# Fitting an antibody to a helix-turn-helix regulator

This site poses a mixed chemical problem. Leucine, valine and tyrosine side chains offer nonpolar surface to cover, but they lie among charged groups and exposed backbone that need polar partners if water is displaced. The target is a helix-turn-helix transcriptional regulator from Macrococcus, possibly one domain of it, and the binder is an antibody Fv.

Target sequence: MDLIKPPNLKLKQYMIEHDIKQKELAKVLGITQSLFSQKINENRSTFSLEEVRLLCAYLGLNMHEYFFEENVPKLGLKIKED

Starting binder: VH: QVQLVQSGAEVKKPGSSVKVSCKASGYSITYSNIHWVRQAPGQGLEWMGWIFPYNDLIQYNEKFKGRVTITADKSTSTAYMELSSLRSEDTAVYYCARYHNPPLYWGQGTTVTVSS VL: DIQMTQSPSSLSASVGDRVTITCKASQNLRRRLAWYQQKPGKAPKSLISSATSLQSGVPSRFSGSGSGTDFTLTISSLQPEDFATYFCQQDVGKKWTFGQGTKVEIK

Co-folded model of the target and the binder:
């Protein structure tokens, strides 16, 4: 079954796991929480490359892993760890 | 290789101020979350605050609010921590630390001694 | 503020021993906990991030476990270079607090 992939799923999962709020990250980017929500959901807006760079720098994330490898496995599939 | 190089040791009298610098070698601090942490002799680590130089977001530990000022100069890739109204209890090693993908990078530390 | 309490405050151990250090938080951290090693006169060194993630270049004898309020650092077979002080640190809201430290000494 091919699901419509949620935008920025890996970032969203990271935020949930570490209890990081959209409000915090909106402040880092200098934007409103509403605009952040639009960007993270790709609702007529996307993160710019500079915004991706800022998020990854602030959070200590690998940019390629979180923003350029967006093919997250389908629900119910298990990926063997390293 | 990225390094954080801090200013040299200082001896200060009570009531004065100290300003410690933390320069990023070979990397701009613009996109870095820079923390300041201190450690009194024989004691644990105590967080003082952070700055995100891109837009000057700053957070202080409430214990030091009013006495600590954290700034950054993006053009020189240097962060600063100034502590005022020094007391003997402020004698410590002061570290800067850059949060950039684990592991966290630490400066070498700056010893500040406050004595009469 | 989130209070971090480590146990024990110090311990004596021999090379080859299994060492466990615990850290308790006054509130739920989820997984926002790190472990550091510090030797005298040196800056702290990162060992573990996000409760369980071993940092690059850290020997595999180090491991972290736990989530929520109870966390453990384990050294499976203590080596001579592991005699140091260990700290836990929480990173919720970027407001760091540290445990008081655990000094691991030669028996």
């Amino acid at each position: 079954m091919d699901l419509i992939k949620p935008p920025n799923l890996k970032l969203k999962q990271y935020m949930i796991e570490h209890d990081i709020k959209q409000k915090e990250l909106a402040k880092v980017l200098g934007i409103t929480q509403s605009l952040f929500s639009q960007k993270i959901n790709e609702n007529r807006s996307t993160f710019s490359l500079e915004e991706v760079r800022l998020l990854c720098a602030y959070l200590g994330l690998n940019m390629h892993e979180y923003f350029f490898e967006e093919n997250v496995p389908k629900l119910g599939l298990k990926i063997k760890e390293d | 290789q990225v390094q954080l190089v801090q200013s040299g040791a200082e001896v200060k009298k009570p009531g004065s101020s100290v300003k410690v610098s933390c320069k990023a070698s070979g990397y701009s601090i613009t996109y870095s979350n820079i923390h300041w942490v201190r450690q009194a002799p024989g004691q644990g680590l105590e967080w003082m605050g952070w700055i995100f130089p891109y837009n000057d977001l700053i957070q202080y530990n409430e214990k030091f609010k009013g006495r600590v000022t954290i700034t950054a100069d993006k053009s020189t890739s240097t962060a600063y921590m100034e502590l005022s109204s020094l007391r003997s209890e402020d004698t410590a090693v002061y570290y800067c630390a850059r949060y950039h993908n684990p592991p966290l990078y630490w400066g070498q530390g700056t010893t500040v001694t406050v004595s009469s | 503020d989130i209070q971090m309490t480590q146990s024990p405050s110090s311990l004596s151990a021999s090379v080859g021993d299994r060492v466990t250090i615990t850290c308790k938080a006054s509130q739920n951290l989820r997984r926002r906990l790190a472990w550091y090693q510090q030797k005298p006169g040196k800056a702290p060194k990162s060992l573990i991030s996000s409760a369980t993630s071993l940092q690059s270049g850290v020997p595999s004898r180090f491991s972290g476990s736990g989530s929520g309020t109870d966390f453990t650092l384990t050294i499976s077979s203590l080596q001579p270079e592991d005699f140091a002080t260990y700290f836990c640190q929480q990173d919720v809201g970027k407001k760091w607090t540290f445990g008081q430290g655990t000094k691991v000494e030669i028996k």

All structures and binding effects here are a computer model's estimates, not measurements. The prefixes H: and L: mark the binder's heavy and light chains, each numbered sequentially, and unprefixed residues are the target's. Each mutant is made from and compared with the baseline, the best design so far, and its mutations carry forward only if it improves on that baseline.

## Mutant 1

Q: H:Asn33, in CDR-H1, only grazes Tyr58. What does H:Asn33→Leu do?

A: It is predicted to boost binding and becomes the baseline. Leucine rests against Tyr58, and its nonpolar side chain probably covers the ring better than a polar amide does.

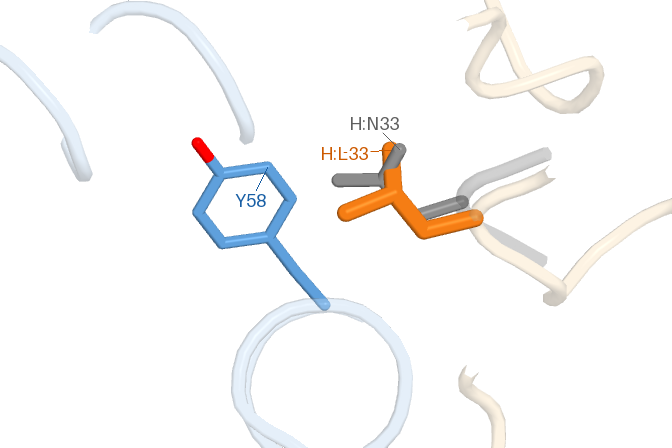
H:Asn33→Leu beside Tyr58, with the old side chain gray, the new one orange and target residues blue. Only one of the repeated predictions is pictured each time, with dashes for its possible hydrogen bonds; the text goes by what most predictions agree on, which may be fewer bonds.

## Mutant 2

Q: H:Pro102, in CDR-H3, skims Gly60. How does H:Pro102→Gln fare?

A: The modelled interaction is about as strong as before. Glutamine finds no lasting partner and the pose shifts. L:Arg32 gains Tyr14 but loses its hydrogen bond to the His18 backbone, among other exchanges that may cancel out.

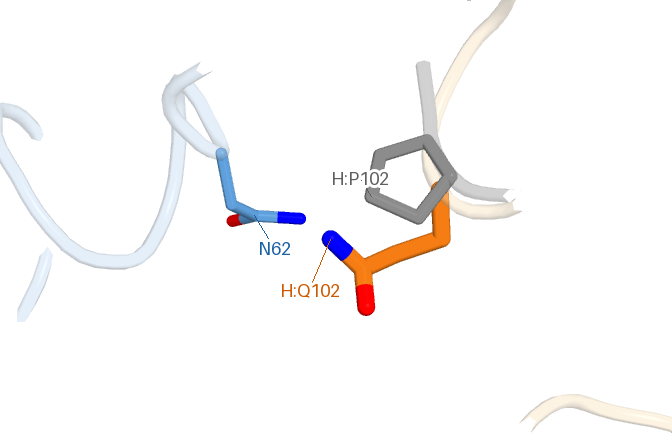
H:Pro102→Gln near Asn62, with the old binder overlaid on the new pose.

## Mutant 3

Q: H:Asn55, in CDR-H2, hydrogen-bonds to the Val28 backbone. What follows from H:Asn55→Gln?

A: The mutation is predicted to be tolerated. The longer side chain trades that bond for simple contact with Val28, and H:Phe52 loses Ala57, so neither lost contact appears essential.

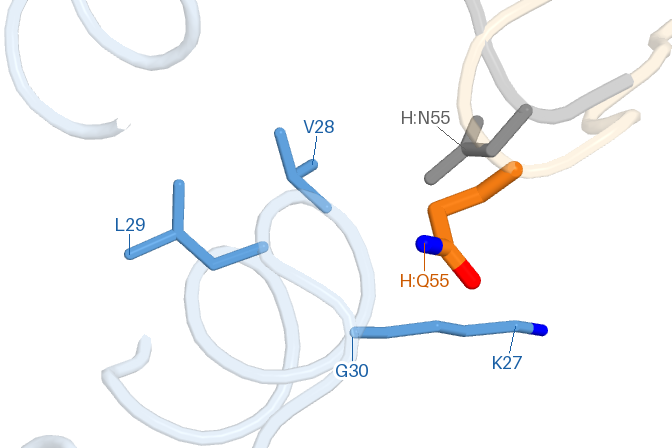
H:Asn55→Gln with Lys27, Val28, Leu29 and Gly30.

## Mutant 4

Q: H:Leu57 meets Lys27 and Val28, H:Tyr99 meets Leu59 and Gly60, and L:Arg32 contacts Ile20 and His18, bonding to the latter's backbone. What about H:Leu57→Tyr + H:Tyr99→Trp + L:Arg32→Lys?

A: Predicted binding hardly moves. In a shifted pose, both new aromatics reach Tyr58, while lysine touches only His18 and makes no hydrogen bond. Gains may offset losses, but the three effects cannot be separated.

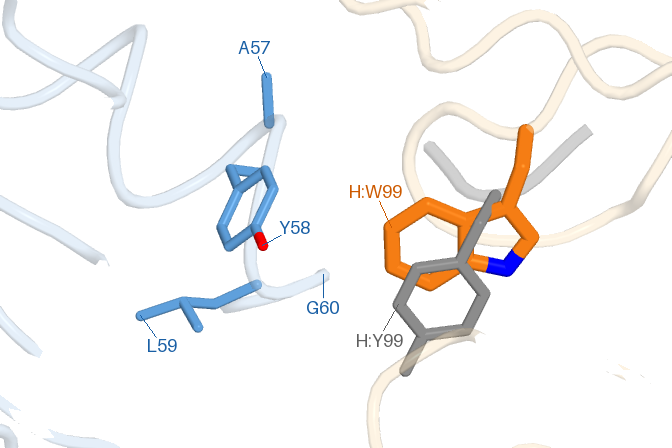
H:Tyr99→Trp with Ala57, Tyr58, Leu59 and Gly60.

## Mutant 5

Q: L:Lys94, in CDR-L3, lies against Tyr58. Does L:Lys94→Arg matter?

A: This swap is predicted to be harmless. Arginine bonds to the Tyr58 backbone and also touches Leu59, but two long, positive side chains probably do much the same job here.

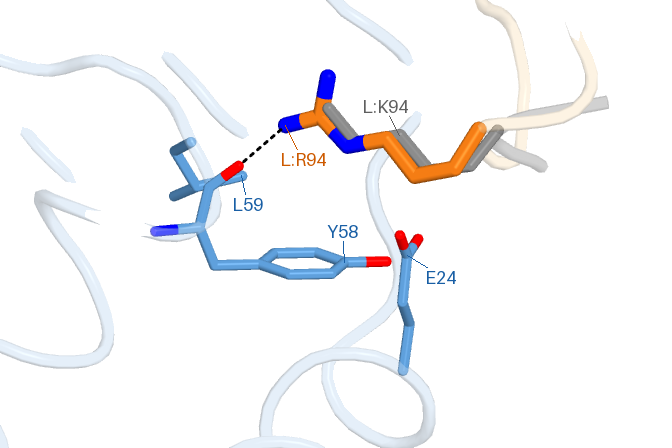
L:Lys94→Arg with Glu24, Tyr58 and Leu59.

## Mutant 6

Q: H:Asn101, in CDR-H3, brushes Gly60, Leu61 and Asn62. What comes of H:Asn101→Asp?

A: No real change in binding is predicted. Aspartate only grazes Leu61, so its charge probably stays in water at the edge of the interface.

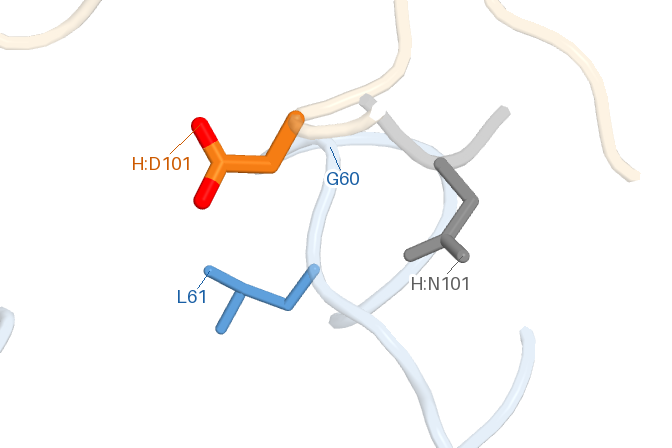
H:Asn101→Asp near Gly60 and Leu61, with the old binder overlaid on the new pose.

## Mutant 7

Q: L:Arg31, in CDR-L1, leans on Glu17. What is the effect of L:Arg31→Ser?

A: Serine is predicted to be tolerated. It hydrogen-bonds to Glu17, although H:Tyr54 loses Glu50 elsewhere. A positive charge seems unnecessary at this position.

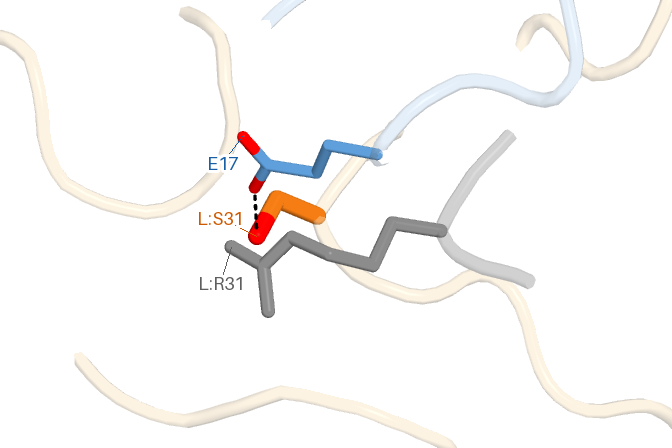
L:Arg31→Ser beside Glu17.

## Mutant 8

Q: L:Arg30, in CDR-L1, forms a salt bridge with Asp19. How does L:Arg30→Ile compare?

A: The modelled interaction gets neither stronger nor weaker. Isoleucine touches Glu17 instead, and L:Arg32 loses its bond to His18. The salt bridge may be worth little because water competes for both charges.

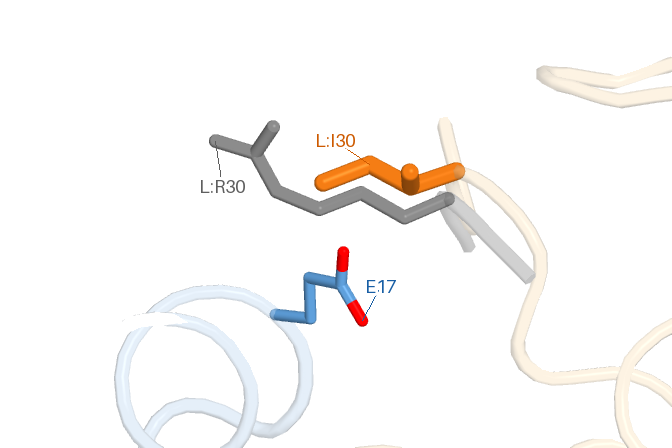
L:Arg30→Ile near Glu17, with the old binder overlaid on the new pose.

## Mutant 9

Q: H:Tyr31 contacts Arg53 and Leu54, H:Tyr54 covers Leu54 and bonds to Glu50, and L:Arg31 touches Glu17. What happens with H:Tyr31→His + H:Tyr54→Lys + L:Arg31→Trp?

A: The combination is predicted to be damaging and is dropped. The model cannot place the binder reliably, so new contacts are unknown. Removing both tyrosines from Leu54 is a plausible cause, but the bulky tryptophan could also be responsible.

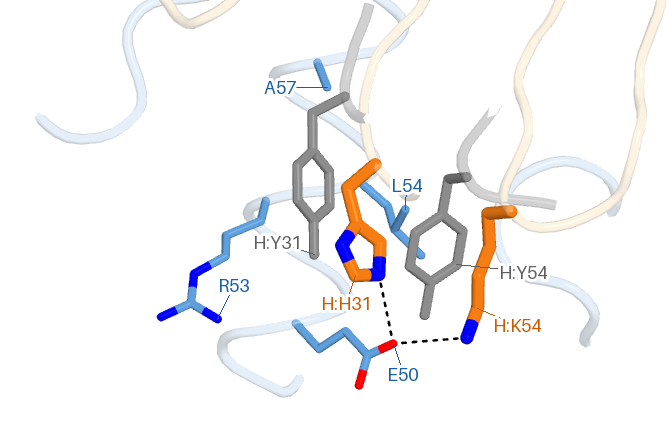
H:Tyr31→His + H:Tyr54→Lys with Glu50, Arg53, Leu54 and Ala57.

## Mutant 10

Q: With L:Arg31 still against Glu17, what does L:Arg31→Lys do?

A: It is predicted to be neutral. The lysine's backbone hydrogen-bonds to that of Glu17, while H:Leu57 loses Lys27. Such a bond needs no particular side chain, which may help explain the tolerance here.

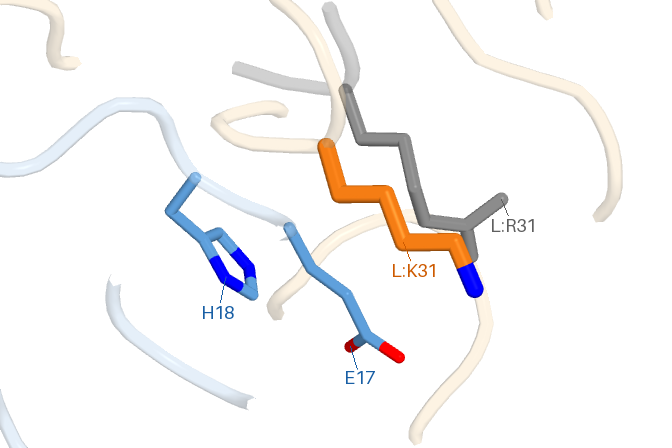
L:Arg31→Lys with Glu17 and His18.

## Mutant 11

Q: L:Arg30 pairs with Asp19. Where does L:Arg30→Asn lead?

A: Predicted binding stays level. Asparagine holds no lasting contact, L:Arg31 loses Glu17, and L:Arg32 loses its His18 bond. The contacts do not explain why these losses cost so little.

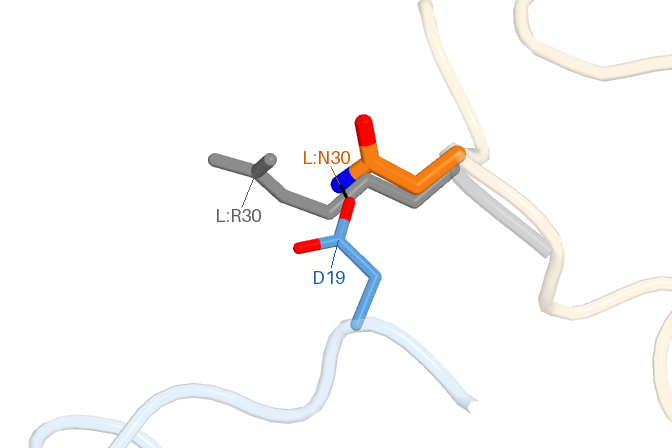
L:Arg30→Asn near Asp19, with the old binder overlaid on the new pose.

## Mutant 12

Q: H:Asn101 sits lightly beside Gly60, Leu61 and Asn62. How does H:Asn101→Leu turn out?

A: The change is predicted to be harmless. Leucine settles against Leu61, but with amide, acid and hydrocarbon all performing alike, this position is probably too peripheral to matter much.

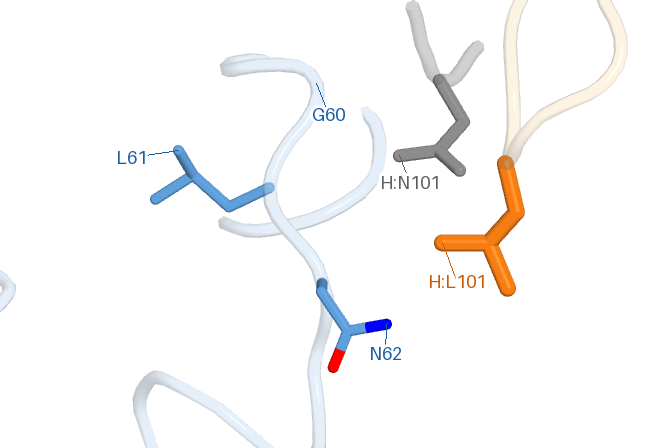
H:Asn101→Leu with Gly60, Leu61 and Asn62.

## Mutant 13

Q: L:Arg30 pairs with Asp19, L:Arg31 touches Glu17, and L:Lys94 touches Tyr58. What results from L:Arg30→Leu + L:Arg31→Lys + L:Lys94→Gln?

A: Together they are predicted to be tolerated. Leucine touches Asp19, lysine has no stable partner, and glutamine bonds to the Tyr58 backbone. H:Tyr31 gains a bond to Arg53, while it and H:Tyr54 leave Leu54. The charges at L:30 and L:94 look dispensable, and so, in this setting, do those Leu54 contacts.

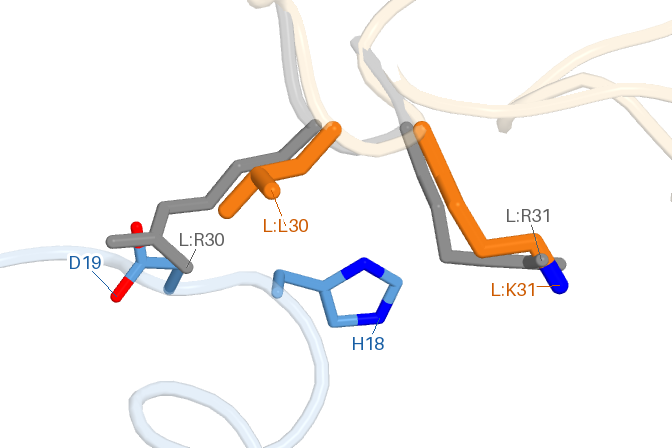
L:Arg30→Leu + L:Arg31→Lys near His18 and Asp19, with the old binder overlaid on the new pose.

## Mutant 14

Q: L:Arg32, in CDR-L1, contacts His18 and Ile20 and bonds to the His18 backbone. What does L:Arg32→Asn bring?

A: The modelled interaction gets much stronger, making this the new baseline. Asparagine gives up Ile20 but keeps the His18 contact and bond. Elsewhere, H:Asn55 gains a bond to the Lys27 backbone and H:Pro102 reaches Leu61. A short, neutral amide may hold His18 with less bulk and less charge to bury than arginine, letting both chains seat better.

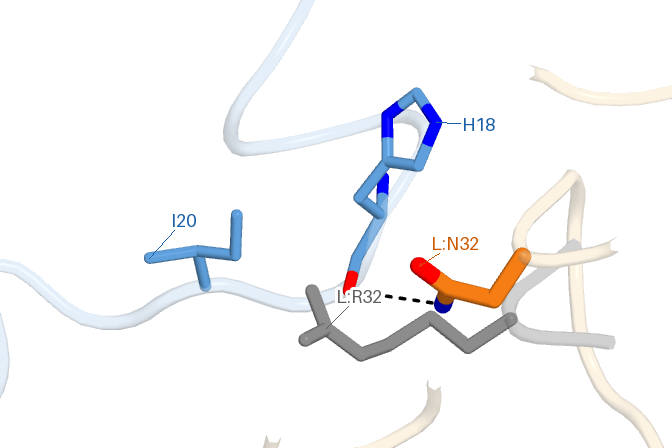
L:Arg32→Asn with His18 and Ile20.

## Mutant 15

Q: H:Pro102 now rests against Gly60 and Leu61. How does H:Pro102→Gln fare in this setting?

A: It is again predicted to be neutral. Glutamine only skims Gly60, and the bond from H:Asn55 to Lys27 disappears. Those contacts therefore seem unlikely to account for the preceding gain.

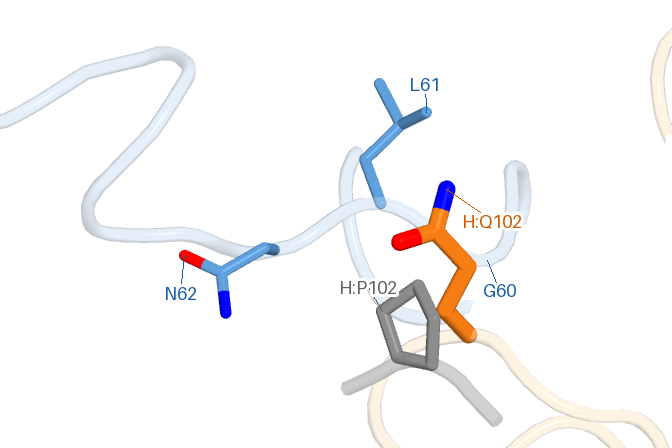
H:Pro102→Gln with Gly60, Leu61 and Asn62.

## Mutant 16

Q: H:Ser32 grazes Ala57, and H:Leu57 meets Lys27 and Val28. L:Arg30 touches Glu17, pairs with Asp19 and bonds to the Ile16 backbone. What about H:Ser32→Ala + H:Leu57→Phe + L:Arg30→Lys?

A: Binding is predicted to stay much the same. Alanine still grazes Ala57, phenylalanine keeps only Lys27, and lysine retains the salt bridge without the Ile16 bond. H:Asn55 also loses its Lys27 bond. These fairly conservative swaps probably preserve enough of the original chemistry.

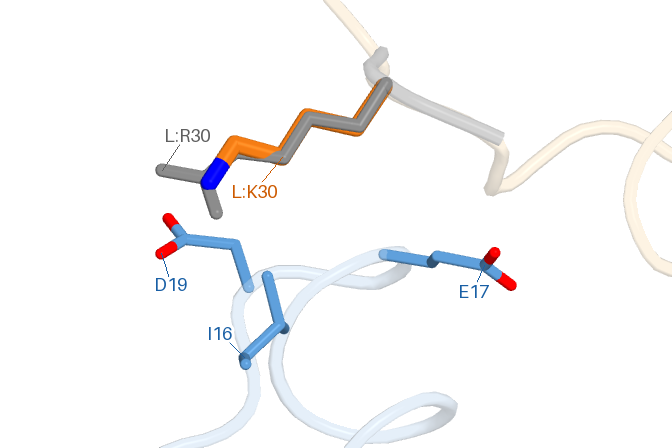
L:Arg30→Lys with Ile16, Glu17 and Asp19.

## Mutant 17

Q: H:Tyr99 touches Gly60, L:Arg31 holds Glu17 by a salt bridge and a backbone bond, and L:Val92, in CDR-L3, has no regular partner. What follows from H:Tyr99→Leu + L:Arg31→Lys + L:Val92→Tyr?

A: The set is predicted to be advantageous and becomes the baseline. Leucine keeps Gly60, lysine keeps the backbone bond without the salt bridge, and tyrosine lies against Asp19 and hydrogen-bonds to it. H:Asn55 loses its Lys27 bond. Tyrosine's reach and hydroxyl suit an exposed carboxylate and may explain the gain, but no mutant isolates it.

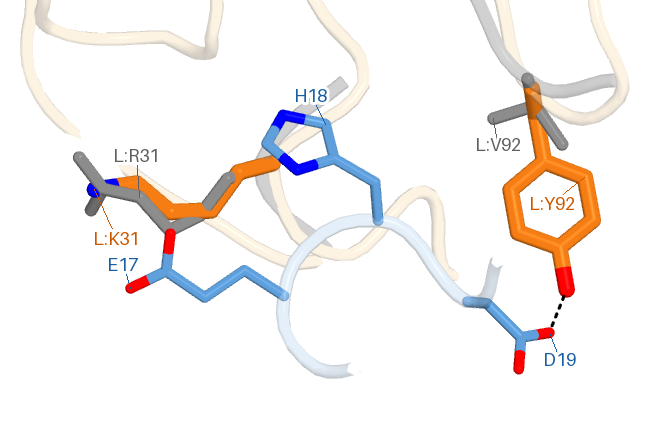
L:Arg31→Lys + L:Val92→Tyr with Glu17, His18 and Asp19.

## The resulting design

Mutant 17 is the best overall, carrying H:Asn33→Leu + H:Tyr99→Leu + L:Arg31→Lys + L:Arg32→Asn + L:Val92→Tyr. It is predicted to bind far better than the start, with a confidently modelled interface.

Final binder: VH: QVQLVQSGAEVKKPGSSVKVSCKASGYSITYSLIHWVRQAPGQGLEWMGWIFPYNDLIQYNEKFKGRVTITADKSTSTAYMELSSLRSEDTAVYYCARLHNPPLYWGQGTTVTVSS VL: DIQMTQSPSSLSASVGDRVTITCKASQNLRKNLAWYQQKPGKAPKSLISSATSLQSGVPSRFSGSGSGTDFTLTISSLQPEDFATYFCQQDYGKKWTFGQGTKVEIK

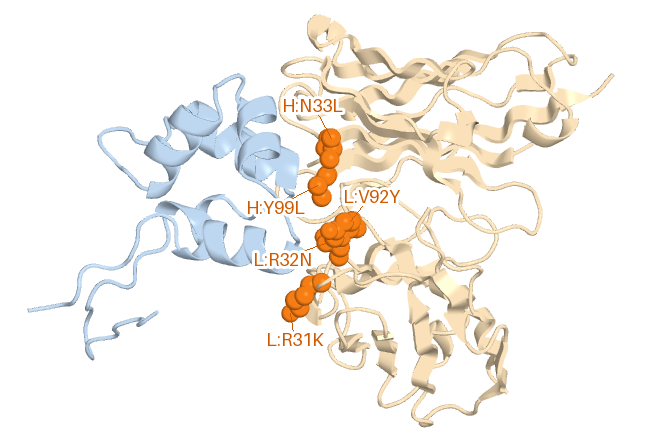
The final complex, with the target pale blue, the binder pale orange and side chains that differ from the start as orange spheres.

## What this target wants

The predictions favor nonpolar and aromatic cover over Val28, Leu54, Ala57 and Tyr58, supplied mainly by H:Trp50, H:Phe52 and H:Leu57. Leucine is preferred to asparagine at H:33, although its Tyr58 contact is not evident in the final model. H:Tyr31 and H:Tyr54 suit the border of this patch, covering Leu54 while hydrogen-bonding to Glu50.

Along Glu17, His18 and Asp19, the predictions favor well-placed hydrogen bonds over positive charge. The clearest preference is for short, neutral asparagine at L:32, which joins L:Ser50 in holding His18. Tyrosine at L:92 reaches Asp19 and is favored as part of a set with H:Leu99 and L:Lys31.

Positions L:30, L:94, H:55, H:101 and H:102 accept every substitution tried without predicted gain, and L:31 accepts serine or lysine. The predictions argue against replacing both heavy-chain tyrosines at the Leu54 patch while putting tryptophan at L:31, and against assuming that an extra contact means tighter binding.